# Side-chain swaps in a nanobody against a PqqD family protein

The target is a PqqD family protein from Deinococcus.

Target sequence: MNQKYEVNPDVLVTDLDDELALLDPHTSRMYTLNAVGRAIWQALRVGGKREDQLVQVVTQEFDVAASQAQADIRTLLGDLDREGLVRRV

Starting nanobody, numbered sequentially along the chain: QVQLVESGGGLVQAGGSLRLSCAASRRGSRIVAMAWFRQAPGKEREFVAKIILPFDFTTYGDSVKGRFTISRDNAEYLVYLQMDSLKPEDTAVYYCAAQISSGLILQPIDYYYWGQGTQVTVSS

A model of the two together, with the target as the first chain:
């Protein structure tokens, strides 16, 4: 799959220990990302990434099987896109 | 779990001021927002003020904007509601509420945990 994602630059971000807090200033909605979600978000901030590139980030940093990482990342990207926190590029 | 303890309620004359406090404690979860709601007899619960703690981002209900101020203590989960220029219409039970993060990969922060409430009565 060639689809790339990038973070929505309007989203406000701050550290919350090993997690990340996100605030959409247009909706006033708040979200948190745990340590895995934070790593994915930070990879997306560097530049647009495909799903397979994010799988590599997660499997290098966390003790998780590639198939499980792929399933989790696919779900996360879908949720982030639905909430307007990332965009397809 | 989250425990919330409100204090500072009481009787005050119109035009006066009162400060409510809410102390929150938690076990295993992080409190990420605290808010005040109020409910007068026969009315629905009304949003008063909210602070999103990681951002110090505050919002207010239209009926209290410019008169009430939410703030927090830097060292603990302790928030205050400063209520100035009080009116008889502000008479209500005031509830402290909190939102938590439970460590999901992505978590929308929607659910409130509620305190028991403290009575505020504003006399003419």
């Amino acid at each position: 799959m060639n689809q790339k994602y990038e973070v929505n630059p309007d989203v406000l971000v701050t550290d919350l220990d090993d997690e990340l807090a996100l605030l959409d200033p247009h909706t006033s909605r708040m979200y948190t990302l745990n340590a895995v979600g934070r790593a994915i978000w930070q990879a997306l901030r560097v530049g647009g990434k495909r799903e397979d590139q994010l799988v590599q980030v997660v499997t290098q940093e966390f003790d998780v099987a590639a198939s499980q990482a792929q399933a989790d990342i696919r779900t996360l990207l879908g949720d982030l896109d639905r909430e307007g926190l990332v965009r397809r590029v | 779990q989250v425990q919330l303890v409100e204090s500072g309620g009481g009787l005050v004359q119109a035009g006066g001021s009162l400060r409510l406090s809410c102390a929150a404690s938690r076990r295993g979860s992080r409190i990420v927002a605290m808010a005040w709601f109020r409910q007068a007899p026969g009315k629905e619960r009304e949003f008063v003020a909210k602070i999103i703690l990681p951002f110090d981002f505050t919002t207010y209900g239209d009926s209290v904007k410019g008169r009430f101020t939410i703030s927090r203590d830097n060292a603990e989960y302790l928030v205050y509601l400063q209520m100035d220029s009080l009116k008889p219409e502000d008479t209500a039970v005031y509830y402290c509420a909190a939102q938590i993060s439970s460590g999901l990969i992505l978590q929308p922060i929607d659910y409130y945990y509620w305190g028991q409430g403290t009575q505020v009565t504003v006399s003419s």

Every structure and change in binding described here is computed, not measured.

## I105->G

With I105->G in CDR3, the binder is predicted to rank below the starting design. Isoleucine rests against target N34 and L76 and shares a backbone hydrogen bond with N34. Glycine keeps no lasting contact, and binder S101, G103 and L104 lose their hydrogen bonds to the target too. This suggests that the side chain anchors the surrounding loop.

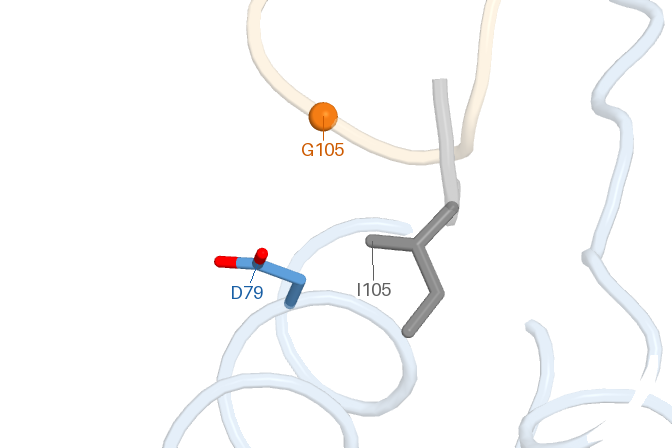
I105->G near target D79, with the old binder overlaid on the new pose; close-ups show the old side chain in gray, the new in orange and target residues in blue. Only one of the repeated predictions is pictured each time, with dashes for its possible hydrogen bonds; a bond that most other predictions lack is treated as absent in the text.

## F55->Y

Predicted binding with F55->Y in CDR2 worsens sharply. Phenylalanine lies against a largely nonpolar strand surface formed by target L12, V13, T14, A21, L22 and L23. The tyrosine variant cannot be placed reliably, so its contacts are unknown. Its hydroxyl may be too bulky or too costly to bury here.

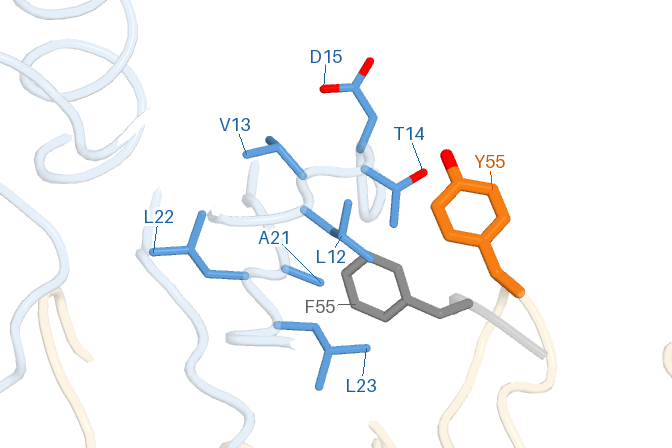
F55->Y overlaid on the earlier pose, beside target L12 to D15 and A21 to L23.

## F55->S

The F55->S variant's affinity is estimated to be far lower than the starting design's. Of the patch that phenylalanine covers, serine reaches only target T14, and binder P54 loses target A21 and M30. A small polar group probably cannot replace the ring's broad hydrophobic contact.

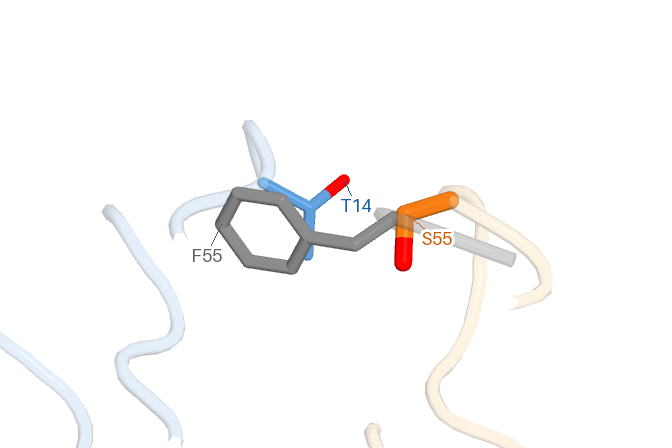
F55->S beside target T14, with the old binder overlaid on the new pose.

## I109->T

With I109->T in CDR3, the binder is expected to rank below the starting design. Threonine keeps isoleucine's contact and backbone pairing with target M30, and adds a hydrogen bond to that backbone, but gives up target Y31 and T32. Elsewhere, binder F57 gains target S28, while binder S101 loses its hydrogen bond to target T32. The gains apparently do not repay the lost packing.

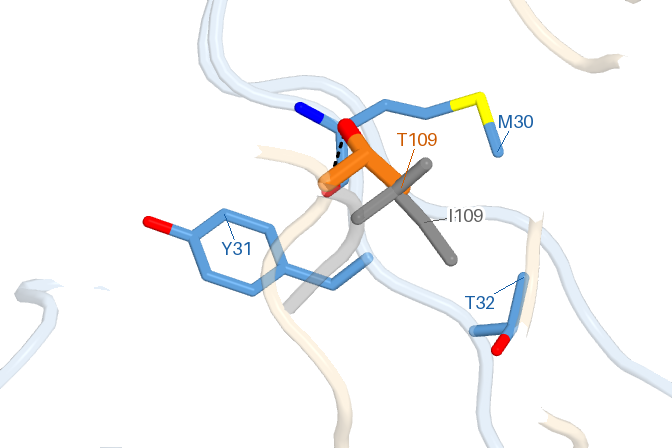
I109->T with target M30, Y31 and T32.

## S101->T

Modelled binding with S101->T in CDR3 holds. Both residues touch target T32 and hydrogen-bond to it, and threonine's extra methyl group seems to add little. The starting design remains the best so far.

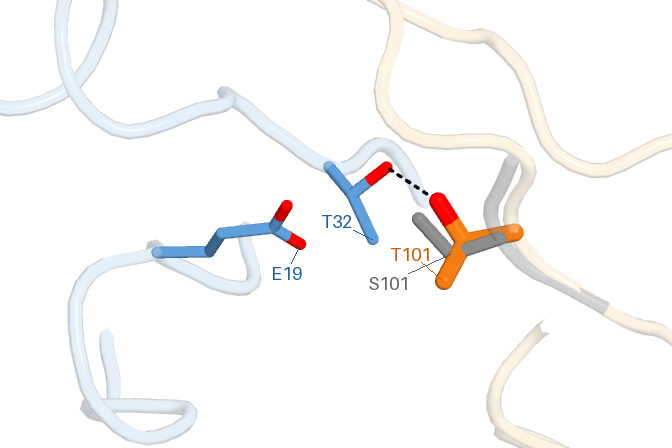
S101->T with target E19 and T32.

## F55->L

The F55->L variant's affinity is estimated to be lower than the starting design's. Leucine retains only target T14 from the ring's patch, and binder P54 loses target M30. The penalty is milder than with serine, but hydrophobicity alone appears insufficient without the ring's reach.

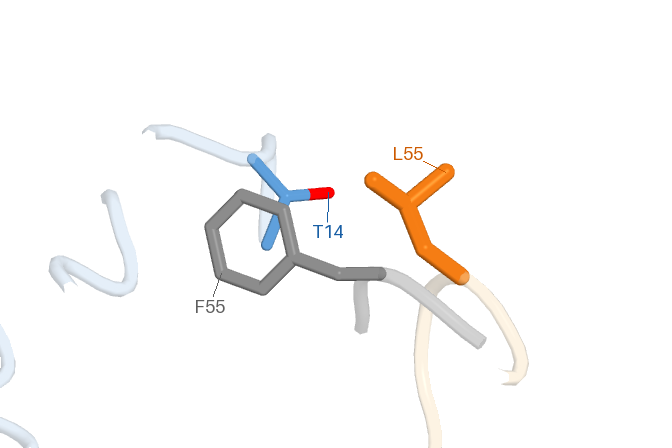
F55->L beside target T14, with the old binder overlaid on the new pose.

## F57->W

With F57->W in CDR2, the binder is predicted to rank above the starting design. Phenylalanine meets only target L23, whereas tryptophan also reaches target L12 and P25 and hydrogen-bonds to S28. Its larger ring system offers both more surface and an NH donor, which plausibly explains the gain. This becomes the best design so far, and later variants carry W57.

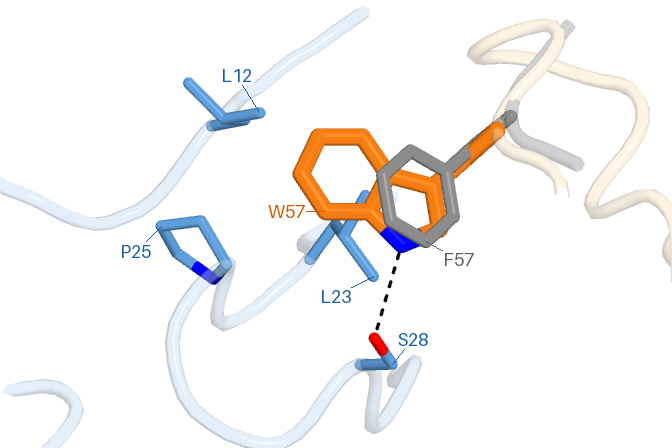
F57->W with target L12, L23, P25 and S28.

## L104->F

Computed binding with L104->F in CDR3 stays about level. Either residue engages target N34 through a backbone hydrogen bond alone, so the side chain probably matters little. L104 stays.

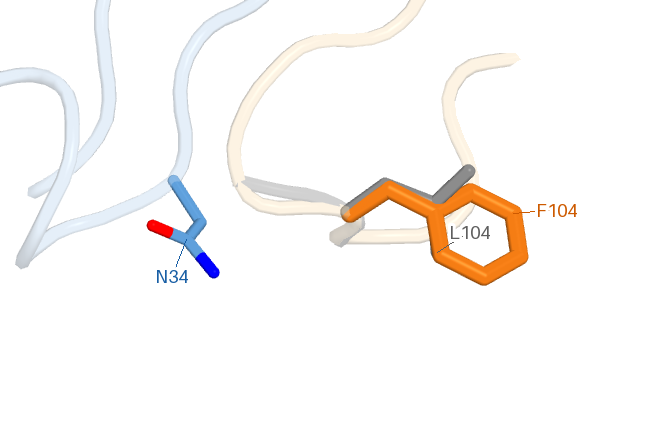
L104->F beside target N34.

## F55->Y again

The F55->Y variant's affinity is estimated to be far lower than that of the best design so far. Phenylalanine's fit against the target strands again gives way to a complex that cannot be modelled with confidence. Having W57 nearby does not rescue the swap.

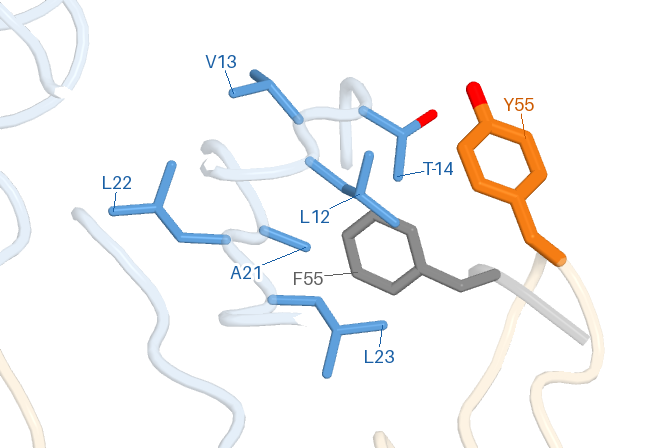
F55->Y overlaid on the earlier pose, beside target L12 to T14 and A21 to L23.

## F55->I

With F55->I, the binder is expected to rank far below the best design so far. Contact at this position shrinks to target T14. Binder P54 also loses target A21 and M30, and binder W57 loses target P25. Taken with leucine, this suggests that a branched aliphatic group cannot stand in for the flat ring, which may also help seat its CDR2 neighbours.

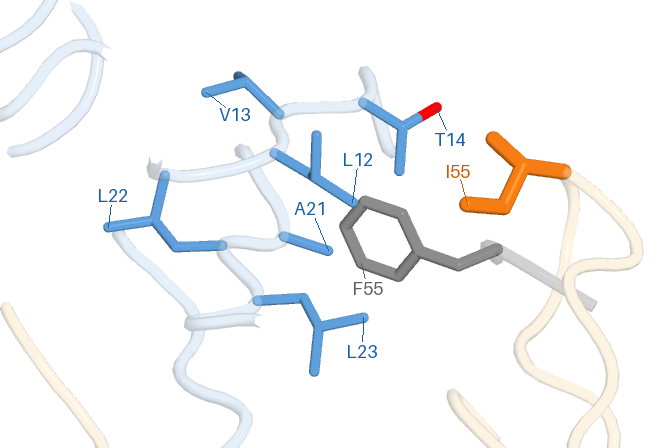
F55->I with target L12 to T14 and A21 to L23.

## L106->N

Predicted binding with L106->N in CDR3 worsens greatly. Leucine sits between target strand residues Y31 and L33 and helix residues L76, D79 and L80. The asparagine variant yields no trustworthy placement. The side chains are similar in size, so the likely problem is burying a polar amide in mostly hydrophobic surroundings.

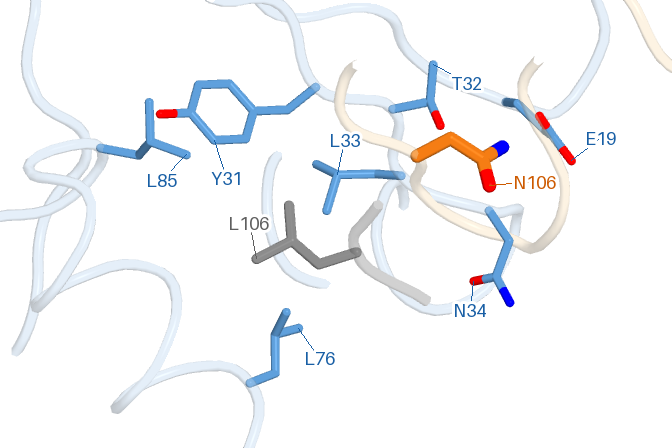
L106->N overlaid on the earlier pose, among target residues including Y31, L33, L76 and L85.

## Q107->I

The Q107->I variant's affinity is estimated to be lower than that of the best design so far. This CDR3 glutamine pairs its backbone with that of target T32, whereas isoleucine loses the bond and only grazes target Y31. Binder S101 also comes away from target T32, although binder F55 gains target M30. Isoleucine branches next to the backbone, which may disturb the loop's fit.

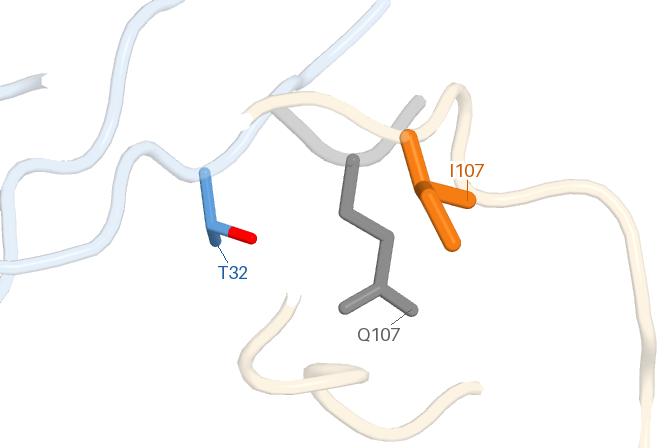
Q107->I beside target T32.

## Q107->Y

With Q107->Y, the binder is predicted to rank alongside the best design so far. Tyrosine preserves the backbone bond to target T32, although T32 loses its hydrogen bond with binder S101 and its contact with binder I109. The contrast with isoleucine suggests that backbone pairing matters more here than side-chain size. Q107 is kept.

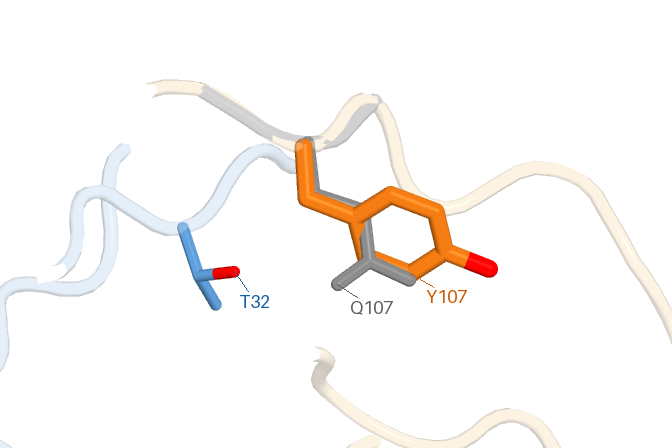
Q107->Y beside target T32.

## I105->L

Modelled binding with I105->L improves. In the best design so far, isoleucine touches target N34, V36 and L76 and shares a backbone bond with N34. Leucine retains all of this and extends to target D72, on a helix. Its branch lies farther from the backbone, which may fit this surface better while preserving the anchor that glycine lacks. L105 is carried forward with W57.

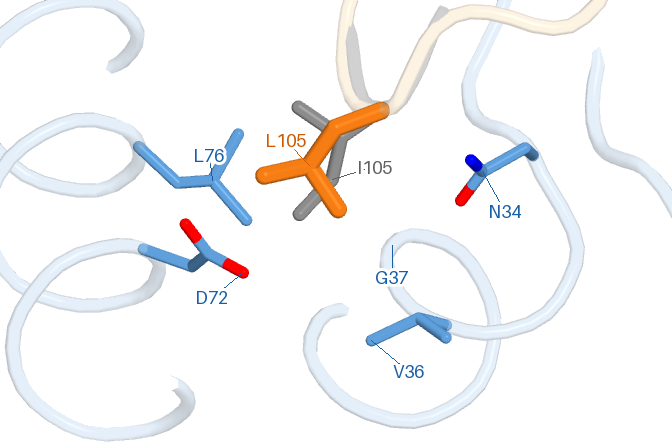
I105->L with target N34, V36, G37, D72 and L76.

## Y111->E

The Y111->E variant's affinity is estimated to be higher than that of the best design so far. Neither residue at this CDR3 position touches the target consistently, so the contacts do not explain the gain. E111 joins W57 and L105 in the design carried forward.

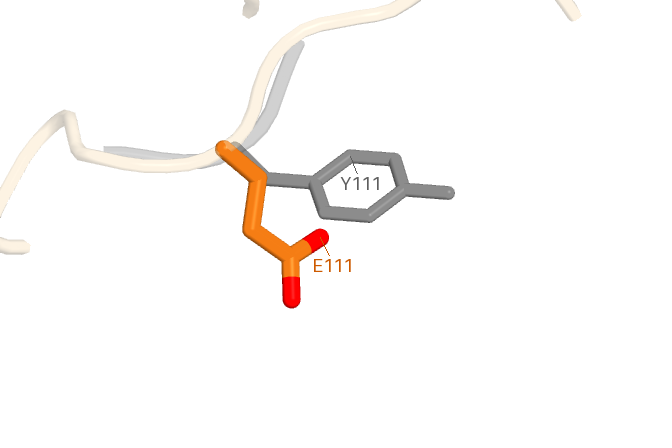
Y111->E, with no target residue near enough to draw.

## L104->E

With L104->E, the binder is expected to rank level with the best design so far. The backbone bond to target N34 persists. Aliphatic, aromatic and charged residues all fare similarly here, consistent with a position that works through its main chain. L104 again stays.

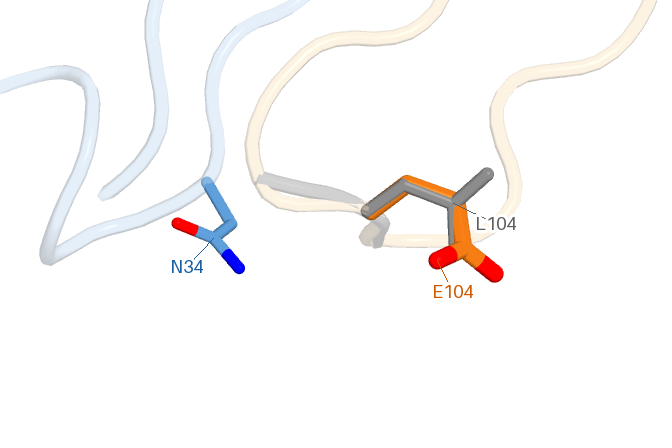
L104->E beside target N34.

## R30->I

Computed binding with R30->I in CDR1 worsens. Arginine leans on target L16 and forms a salt bridge with D17. Isoleucine touches target L16, D17 and E19, but offers these acidic residues no opposite charge, a likely reason for the decline.

Other contacts shift too and may contribute. Binder P54 trades target M30 for T14, binder S101 gains a hydrogen bond to target E19, and binder W57 loses its bond to target S28. R30 is retained.

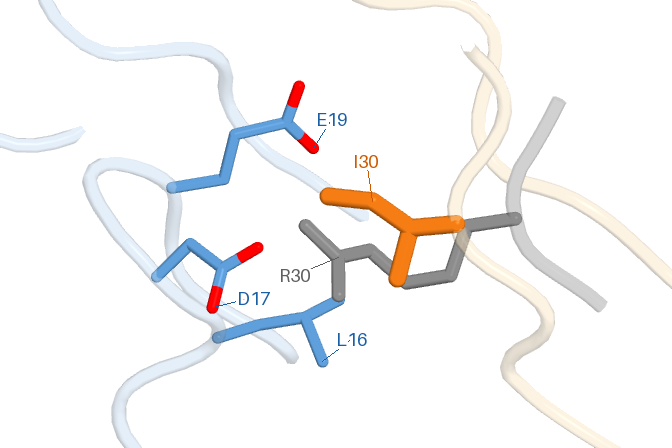
R30->I with target L16, D17 and E19.

## The resulting design

The best design overall combines F57->W, I105->L and Y111->E, and its predicted binding is far better than the starting nanobody's.

Final sequence: QVQLVESGGGLVQAGGSLRLSCAASRRGSRIVAMAWFRQAPGKEREFVAKIILPFDWTTYGDSVKGRFTISRDNAEYLVYLQMDSLKPEDTAVYYCAAQISSGLLLQPIDEYYWGQGTQVTVSS

Its interface is modelled with confidence. It includes a salt bridge between binder D110 and target R29 that is absent at the start and cannot be assigned to any single swap.

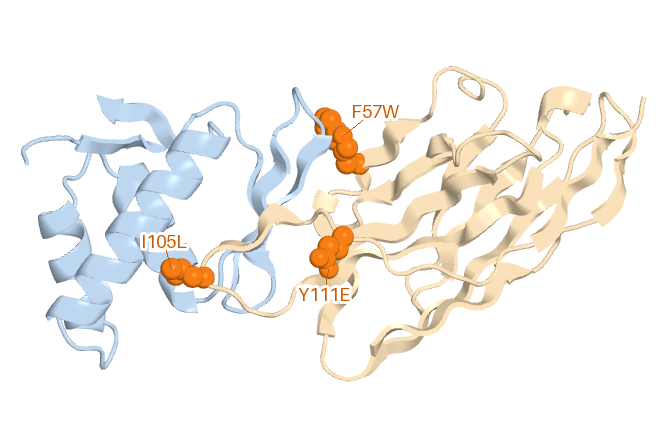
The final complex, with the target in pale blue, the binder in pale orange and the side chains that differ from the start as orange spheres.

## What this target wants from a binder

The predictions favor hydrophobic side chains of the right shape. In CDR2, that means phenylalanine at 55 against the target's strands and tryptophan at 57 for extra reach and a hydrogen bond. In CDR3, it means leucine at 105 toward the helices, leucine at 106 between strand and helix, and isoleucine at 109 along target M30 to T32.

They also favor keeping CDR3's backbone hydrogen bonds to target M30, T32 and N34, and a positive charge at binder position 30 near target D17. Binder position 101 accepts serine or threonine, 107 accepts glutamine or tyrosine, and 104 tolerates varied chemistry. Glutamate is preferred over tyrosine at 111, for reasons that remain unclear.

The swaps to avoid, by these predictions, are tyrosine, serine, leucine or isoleucine at binder position 55, polar replacements at 106 or 109, glycine at 105, and isoleucine at 30 or 107.